# Nanobody replacements against a Helicobacter HP0268 domain-containing protein

Target, an HP0268 domain-containing protein from Helicobacter (possibly a single domain of it): MDFKLAKSTSQSAETTITLKEIQESVKDQEKFFYFSNENNHKDLLKIVEQFNKSGRSAYLREAKFGLDEKEYIYELHII

Starting nanobody: QVKLEESGGGLVQAGGSLRLSCAASGRSIITFNFGWFRQTPGKERELVAAILATGNFTHYADSVKGRFTISRDNAKSTVYLQMNSLKPEDTAVYYCAAHDTRTDEGYWGPGTQVTVSS

Co-folded model of the target and the binder:
Amino acid sequence: MDFKLAKSTSQSAETTITLKEIQESVKDQEKFFYFSNENNHKDLLKIVEQFNKSGRSAYLREAKFGLDEKEYIYELHII
Amino acid sequence: QVKLEESGGGLVQAGGSLRLSCAASGRSIITFNFGWFRQTPGKERELVAAILATGNFTHYADSVKGRFTISRDNAKSTVYLQMNSLKPEDTAVYYCAAHDTRTDEGYWGPGTQVTVSS
Repeated sequence: MDFKLAKSTSQSAETTITLKEIQESVKDQEKFFYFSNENNHKDLLKIVEQFNKSGRSAYLREAKFGLDEKEYIYELHII
Repeated sequence: QVKLEESGGGLVQAGGSLRLSCAASGRSIITFNFGWFRQTPGKERELVAAILATGNFTHYADSVKGRFTISRDNAKSTVYLQMNSLKPEDTAVYYCAAHDTRTDEGYWGPGTQVTVSS
């Protein structure tokens, strides 16, 4: 399953990342990932569940930029 | 109480540049996420760019890809939008918005007009 990353620069192309790539990138360190709001929330929660099963804390939240409910990206914080 | 105030708007020729500023007053902005939004008459506001408190992560709408840069200076309590290669379709009222990640409160500026002539 591919997750869409949030665009991090004004020149970014849309890119994706897999659970395996996230796990390999994190290893044993604290890390943040930012995902497009086009992703399904429940699918992103599966990432949290996998890290929790491995004994790691992970938190998924909406990073909001104002008052509009549709204007956010997902923030995944793995500790 | 937090107040946001935009400045730097005006009239510019296509291909030109402008830098918008959003000054925040009332308290430290270190826990704030900021967004720049724009609105043309008869349309809904759209996100242009955002900058998060965490890691200063930035995010941009497709429509401004490659042309705009958001930044922040926490010491000056100011957020910036550098707009390059402006097009007539960038003409809009530009709004600064903030979300305090500590209190979950949102704030909105009165807006500044940007007009790009062809």

The site combined target strand residues, including F32, Y34, R61–K64, I73 and E75, with loop residues around A6–S12 and F65–E71. The starting binder met it with all three CDRs and part of its framework. Residues are numbered sequentially along each chain, not by an antibody scheme.

All structures and binding changes here were computed, and none was measured in the lab. Each round started from the best design so far and was compared with it.

## Round 1: T101→D

T101→D in CDR3 likely favored complex formation. The threonine had no steady partner, whereas the aspartate formed a salt bridge with target R61, a charge pairing that plausibly explained the gain. Elsewhere, binder T54 gained a hydrogen bond to target E75, and the framework lost backbone hydrogen bonds to target S10. D101 was carried forward.

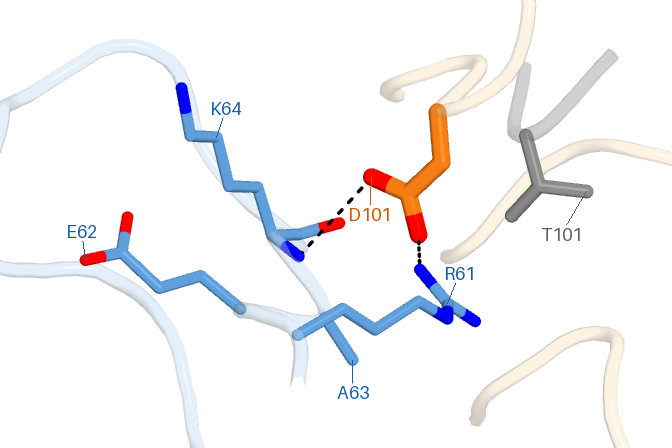
Binder T101→D beside target R61, E62, A63 and K64, with the old side chain gray, the new one orange and target residues blue. In every panel, a dashed line is a polar contact in that particular model; some don't hold up in repeat predictions, and the text doesn't count them.

## Round 2: H99→A

Introducing H99→A in CDR3 gave a decline in predicted binding. Alanine still touched target K64 and F65, as histidine had, but a methyl group probably covered them less fully than a ring. Binder T54 also lost hold of target E75. H99 was retained.

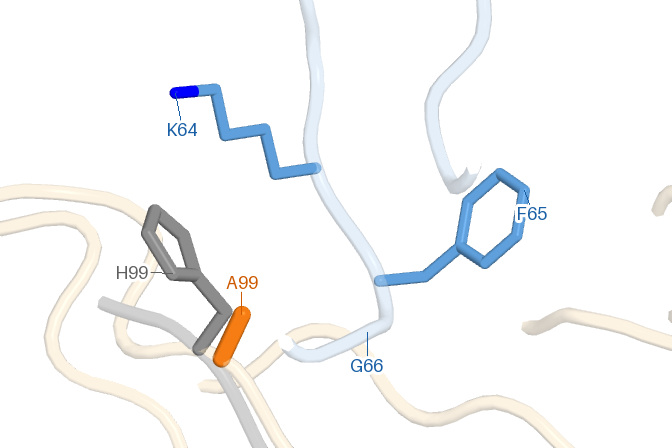
Binder H99→A with target K64, F65 and G66.

## Round 3: F57→V and D101→N

Together, F57→V in CDR2 and D101→N in CDR3 badly hurt predicted binding, and the binder could no longer be placed reliably. F57 had rested against target A6, S8, Y34 and I73, while D101 had paired with target R61. Valine offered less surface and asparagine no charge, so either or both could have been responsible. Neither was kept.

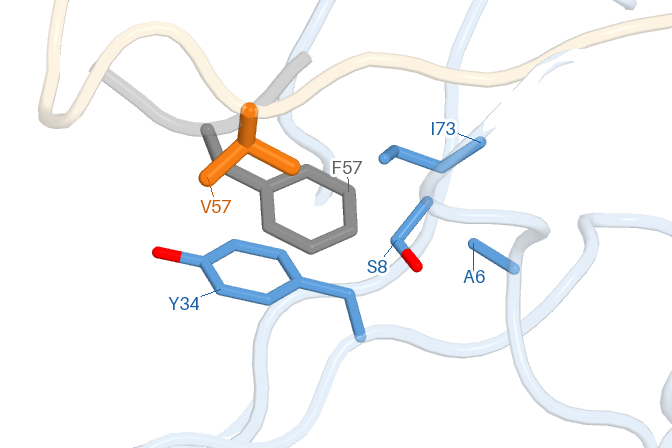
Binder F57→V with target A6, S8, Y34 and I73.

## Round 4: Y107→W

With Y107→W applied to CDR3, predicted binding stayed about flat. Both aromatic side chains only grazed target L67, suggesting that the larger ring system found little extra surface to cover. The best design so far kept Y107.

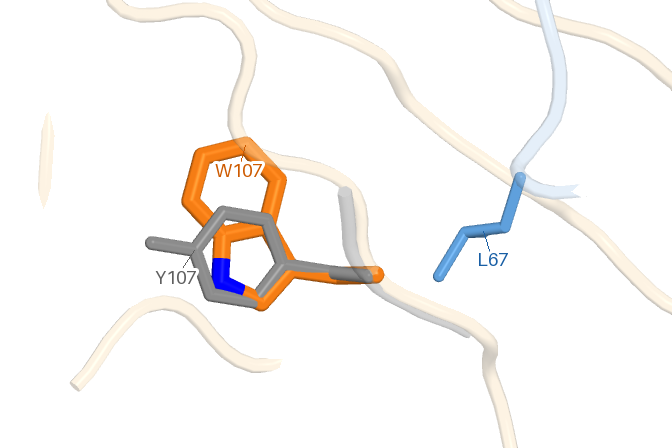
Binder Y107→W with target L67.

## Round 5: G106→S

Once G106→S was introduced in CDR3, the nanobody was predicted to be a far weaker binder. The glycine had only brushed target L67, and the serine variant had no dependable docked structure, so contacts did not explain the loss. The loop may have needed a backbone shape that glycine adopts most easily. G106 stayed.

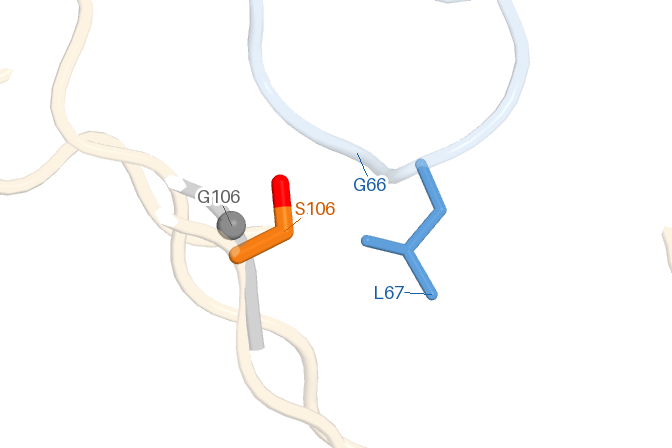
Binder G106→S with target G66 and L67.

## Round 6: F34→W and L52→V

F34→W in CDR1 with L52→V in CDR2 likely disfavored complex formation. Binder position 34 made only glancing contact with target F65 either way. L52 had lain against target Y34, A63 and I73; the shorter valine kept Y34 and touched F65 but lost the other two. Poorer filling of this hydrophobic patch was a plausible cause, although the tryptophan could also have contributed. Both were dropped.

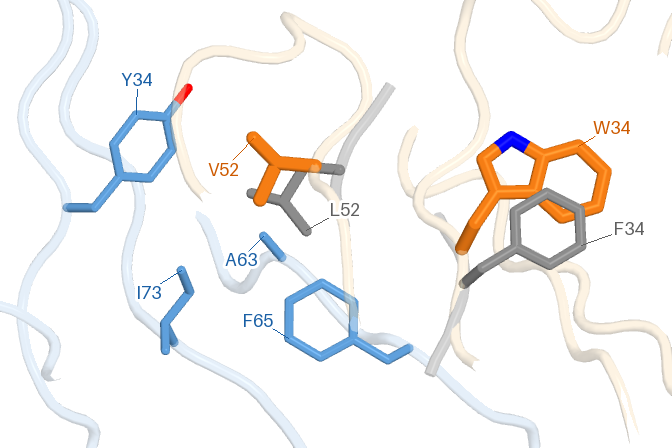
Binder L52→V and F34→W with target Y34, A63, F65 and I73.

## Round 7: G106→M

Introducing G106→M in CDR3 brought a large decline in predicted binding. In place of glycine's marginal contact with target L67, there was no trustworthy arrangement of the complex at all. A small polar side chain and a long hydrophobic one had now fared alike, which pointed to a need for glycine's flexibility or lack of bulk. G106 was retained.

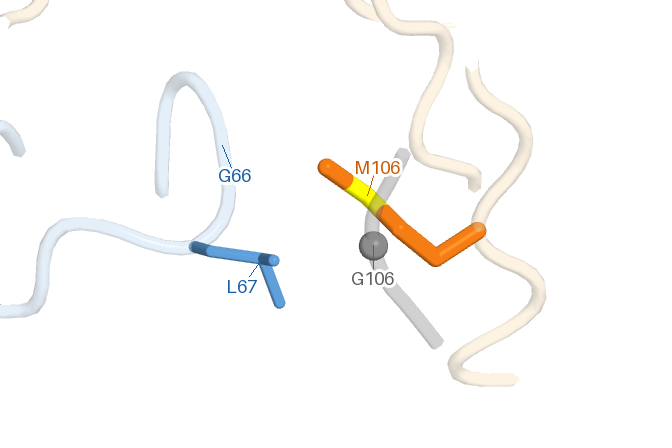
Binder G106→M with target G66 and L67.

## Round 8: G55→N

G55→N in CDR2 helped predicted binding. The glycine had made no lasting contact, while asparagine hydrogen-bonded to target Y34. Its amide suited a tyrosine, which offers a polar hydroxyl at the edge of its ring. This bond, perhaps aided by new packing of binder D101 against target A63, seemed to outweigh binder T54 losing target E75. N55 joined D101 in the best design so far.

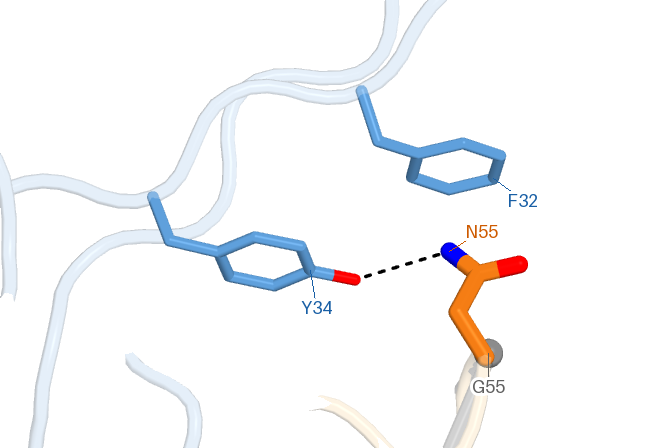
Binder G55→N with target F32 and Y34.

## Round 9: F34→M and T54→Y

With F34→M in CDR1 and T54→Y in CDR2, predicted binding went down. Methionine lost the phenylalanine's faint contact with target F65, and tyrosine lost the threonine's packing against target F32, neither finding a steady partner. Binder N33 also stopped packing against target K64 and F65. A new salt bridge from binder E44 to target K70 apparently did not compensate. The two effects could not be separated, and both replacements were discarded.

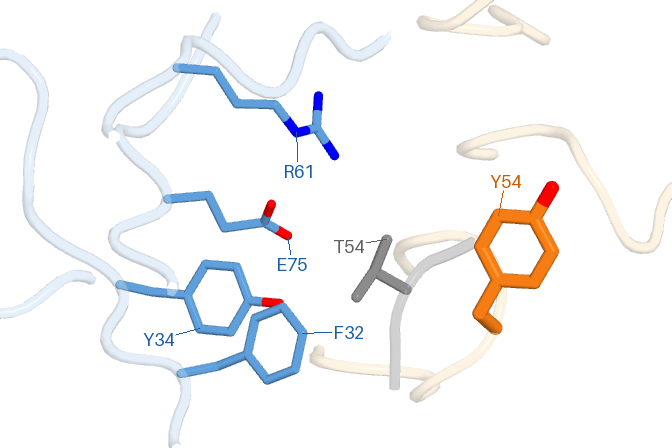
Binder T54→Y with target F32, Y34, R61 and E75.

## Round 10: F57→Y

Once F57→Y was introduced in CDR2, the design became a weaker binder in the prediction. Tyrosine kept the contacts with target S8, Y34 and I73 but lost A6, and binder D101 slipped away from target A63 and the K64 backbone. The added hydroxyl may have fitted poorly in this largely nonpolar spot and shifted the binder. F57 stayed.

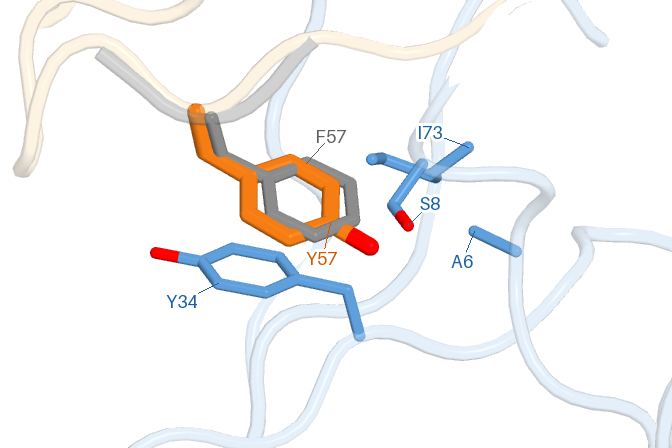
Binder F57→Y with target A6, S8, Y34 and I73.

## Round 11: F34→V and L52→I

F34→V in CDR1 with L52→I in CDR2 likely favored complex formation. Valine skimmed target F65 as phenylalanine had, and isoleucine touched the same target residues as leucine: Y34, A63 and I73. The differences lay elsewhere. Binder T54 gained hydrogen bonds to target R61 and E75, while some CDR3 contacts disappeared, including a salt bridge from binder D104 to target K64.

The β-branched side chains may have settled CDR2 into a better position, but neither replacement could be credited alone. Both were carried forward with N55 and D101.

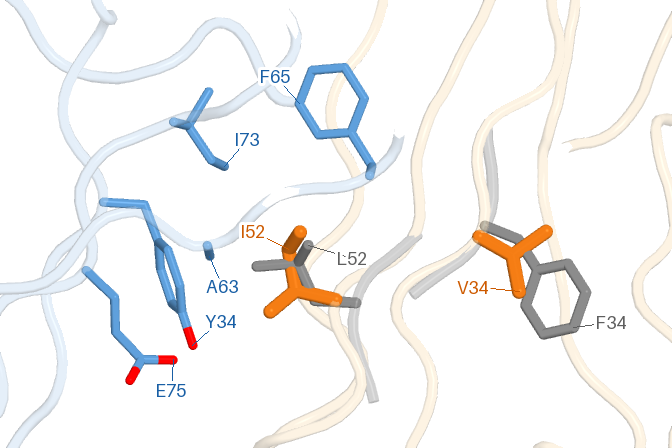
Binder L52→I and F34→V with target Y34, A63, F65, I73 and E75.

## Round 12: V34→F and T54→R

Introducing V34→F in CDR1 and T54→R in CDR2 gave a decline in modelled binding. Binder position 34 again remained at the fringe of target F65. Threonine had hydrogen-bonded to both target R61 and E75; arginine kept the packing against target F32 and formed a salt bridge with E75, but put its positive charge close to R61. Repulsion may have outweighed the new pairing, though the restored phenylalanine could have shared the blame. V34 and T54 were retained.

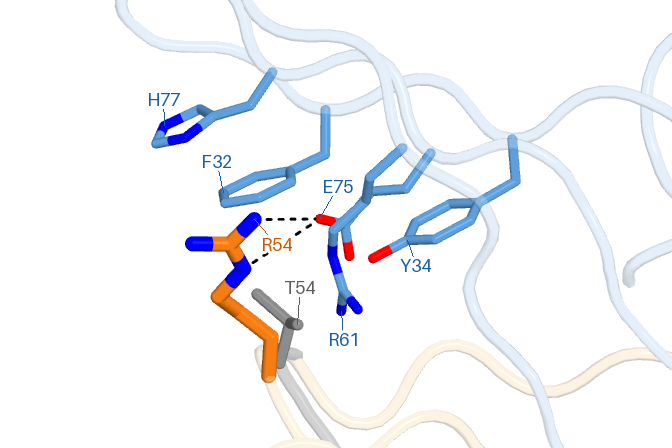
Binder T54→R with target F32, Y34, R61, E75 and H77.

## Round 13: G35→D

G35→D in CDR1 hurt predicted binding severely. Glycine had formed a backbone-to-backbone hydrogen bond with target F65. Aspartate lost it, instead pressing against F65 and bonding to the backbone of target G66, while binder N33 lost its packing against target K64. A side chain here probably obstructed the close approach of the two backbones. G35 stayed.

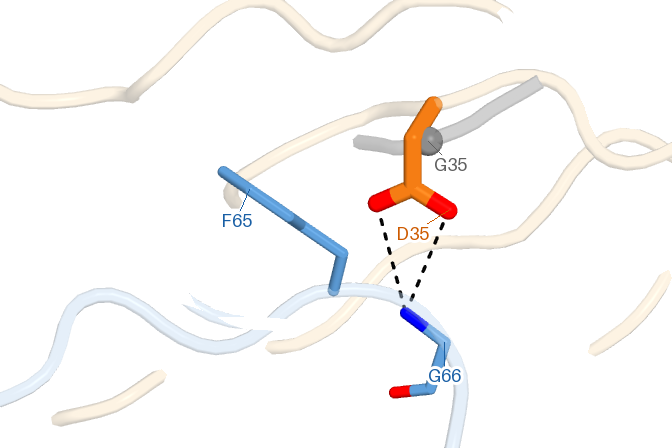
Binder G35→D with target F65 and G66.

## Round 14: G35→S

With G35→S applied to CDR1, predicted binding fell sharply. Serine touched target F65 but lacked glycine's backbone bond to it. Binder N33 lost packing against target K64 and F65, and binder F37 against target G66. Since even a small neutral side chain did this, crowding was a likelier explanation than charge. G35 was kept.

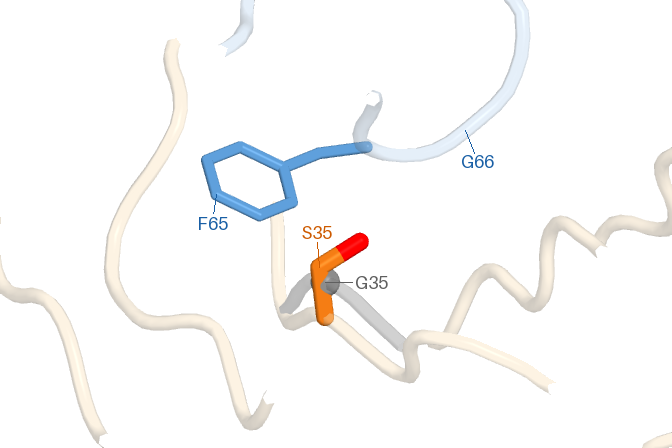
Binder G35→S with target F65 and G66.

## Round 15: N55→W

Once N55→W was introduced in CDR2, the nanobody was expected to bind more weakly. Asparagine had both packed against and hydrogen-bonded to target Y34, whereas tryptophan lay against target F32 instead. Binder I52 also lost target Y34, and binder T54 its bond to target R61. As in the comparison with glycine, the compact amide's link to Y34 appeared to be what counted. N55 was retained.

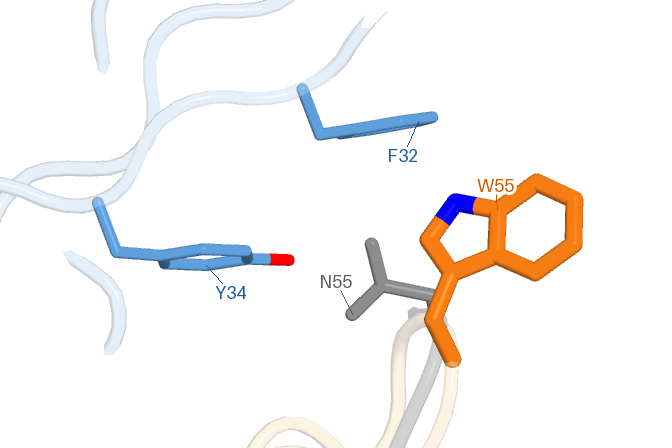
Binder N55→W with target F32 and Y34.

## Round 16: H59→N

H59→N in CDR2 likely disfavored complex formation. Asparagine preserved the hydrogen bond to the backbone of target K7 and the contact with target I73, but lost histidine's packing against target A6, K7 and F65. This suggested that the ring's surface mattered beyond its hydrogen bonding. H59 stayed.

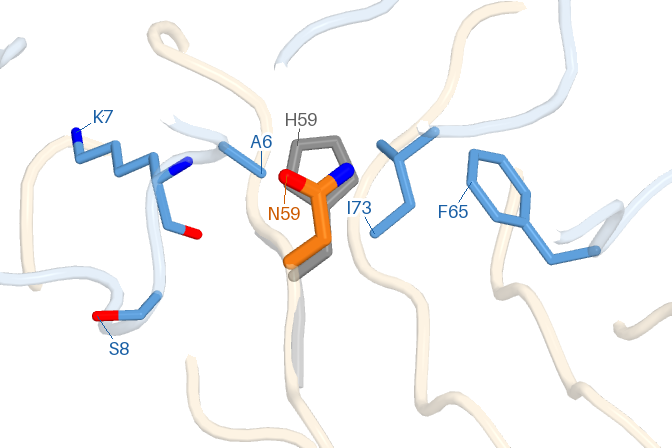
Binder H59→N with target A6, K7, S8, F65 and I73.

## Round 17: I52→G

Introducing I52→G in CDR2 produced a large drop in predicted binding. Isoleucine had covered target Y34, A63 and I73, and glycine held none of them. Binder G35 also lost its backbone bond to target F65, and binder T54 its bonds to target R61 and E75. The hydrophobic side chain therefore seemed to support the surrounding polar contacts as well. I52 was kept.

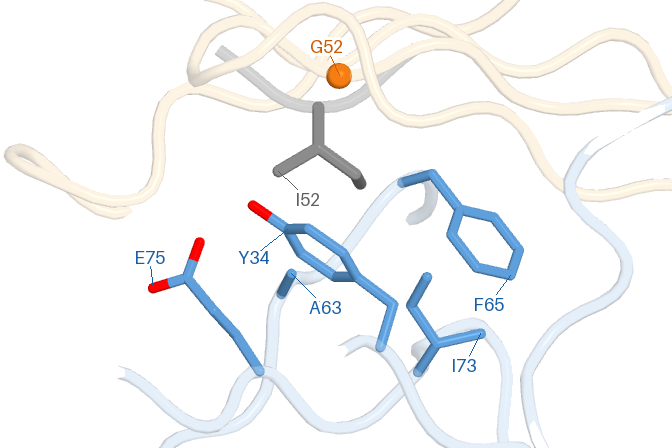
Binder I52→G with target Y34, A63, F65, I73 and E75.

## The best design

The best design overall came from round 11 and carried F34→V, L52→I, G55→N and T101→D. It was predicted to bind far better than the starting nanobody, with a confidently modelled interface.

Final sequence: QVKLEESGGGLVQAGGSLRLSCAASGRSIITFNVGWFRQTPGKERELVAAIIATNNFTHYADSVKGRFTISRDNAKSTVYLQMNSLKPEDTAVYYCAAHDDRTDEGYWGPGTQVTVSS

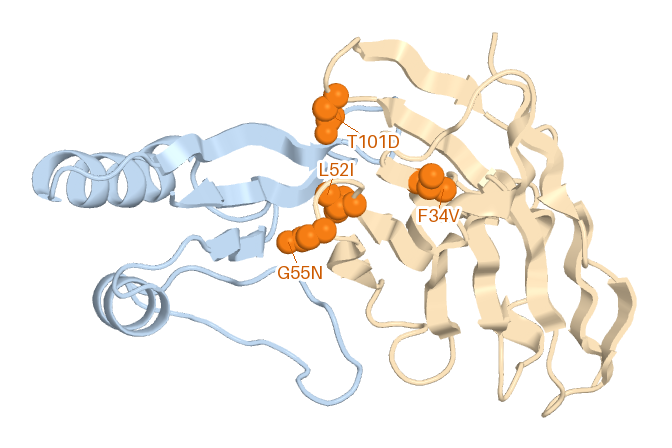
The whole final complex, with the target pale blue, the binder pale orange and side chains that differ from the start as orange spheres.

## What this target wants from a binder

The predictions favored hydrophobic coverage of the target's A6, Y34, A63 and I73 by a full-sized aliphatic side chain at binder position 52 and phenylalanine at 57. Histidine rings suited binder positions 59, against target A6, K7, F65 and I73, and 99, against target K64. Binder N33, F37, L47 and A50 surrounded target F65, although they were never varied.

Around this core, the models favored compact polar partners: aspartate at binder 101 for target R61, asparagine at 55 for target Y34, and threonine at 54 for the oppositely charged target R61 and E75. Valine at binder 34 helped only as part of a pair with I52, so its own role remained unresolved, and binder 107 accepted either aromatic tried.

Above all, the predictions favored keeping glycine at binder 35, where the backbones met, and at 106, and keeping side-chain bulk at 52. They also argued against a hydroxyl on the ring at 57, smaller residues at 59 and 99, and tryptophan at 55. Less certainly, because those replacements came in pairs, they disfavored a bulky or positively charged residue at binder 54.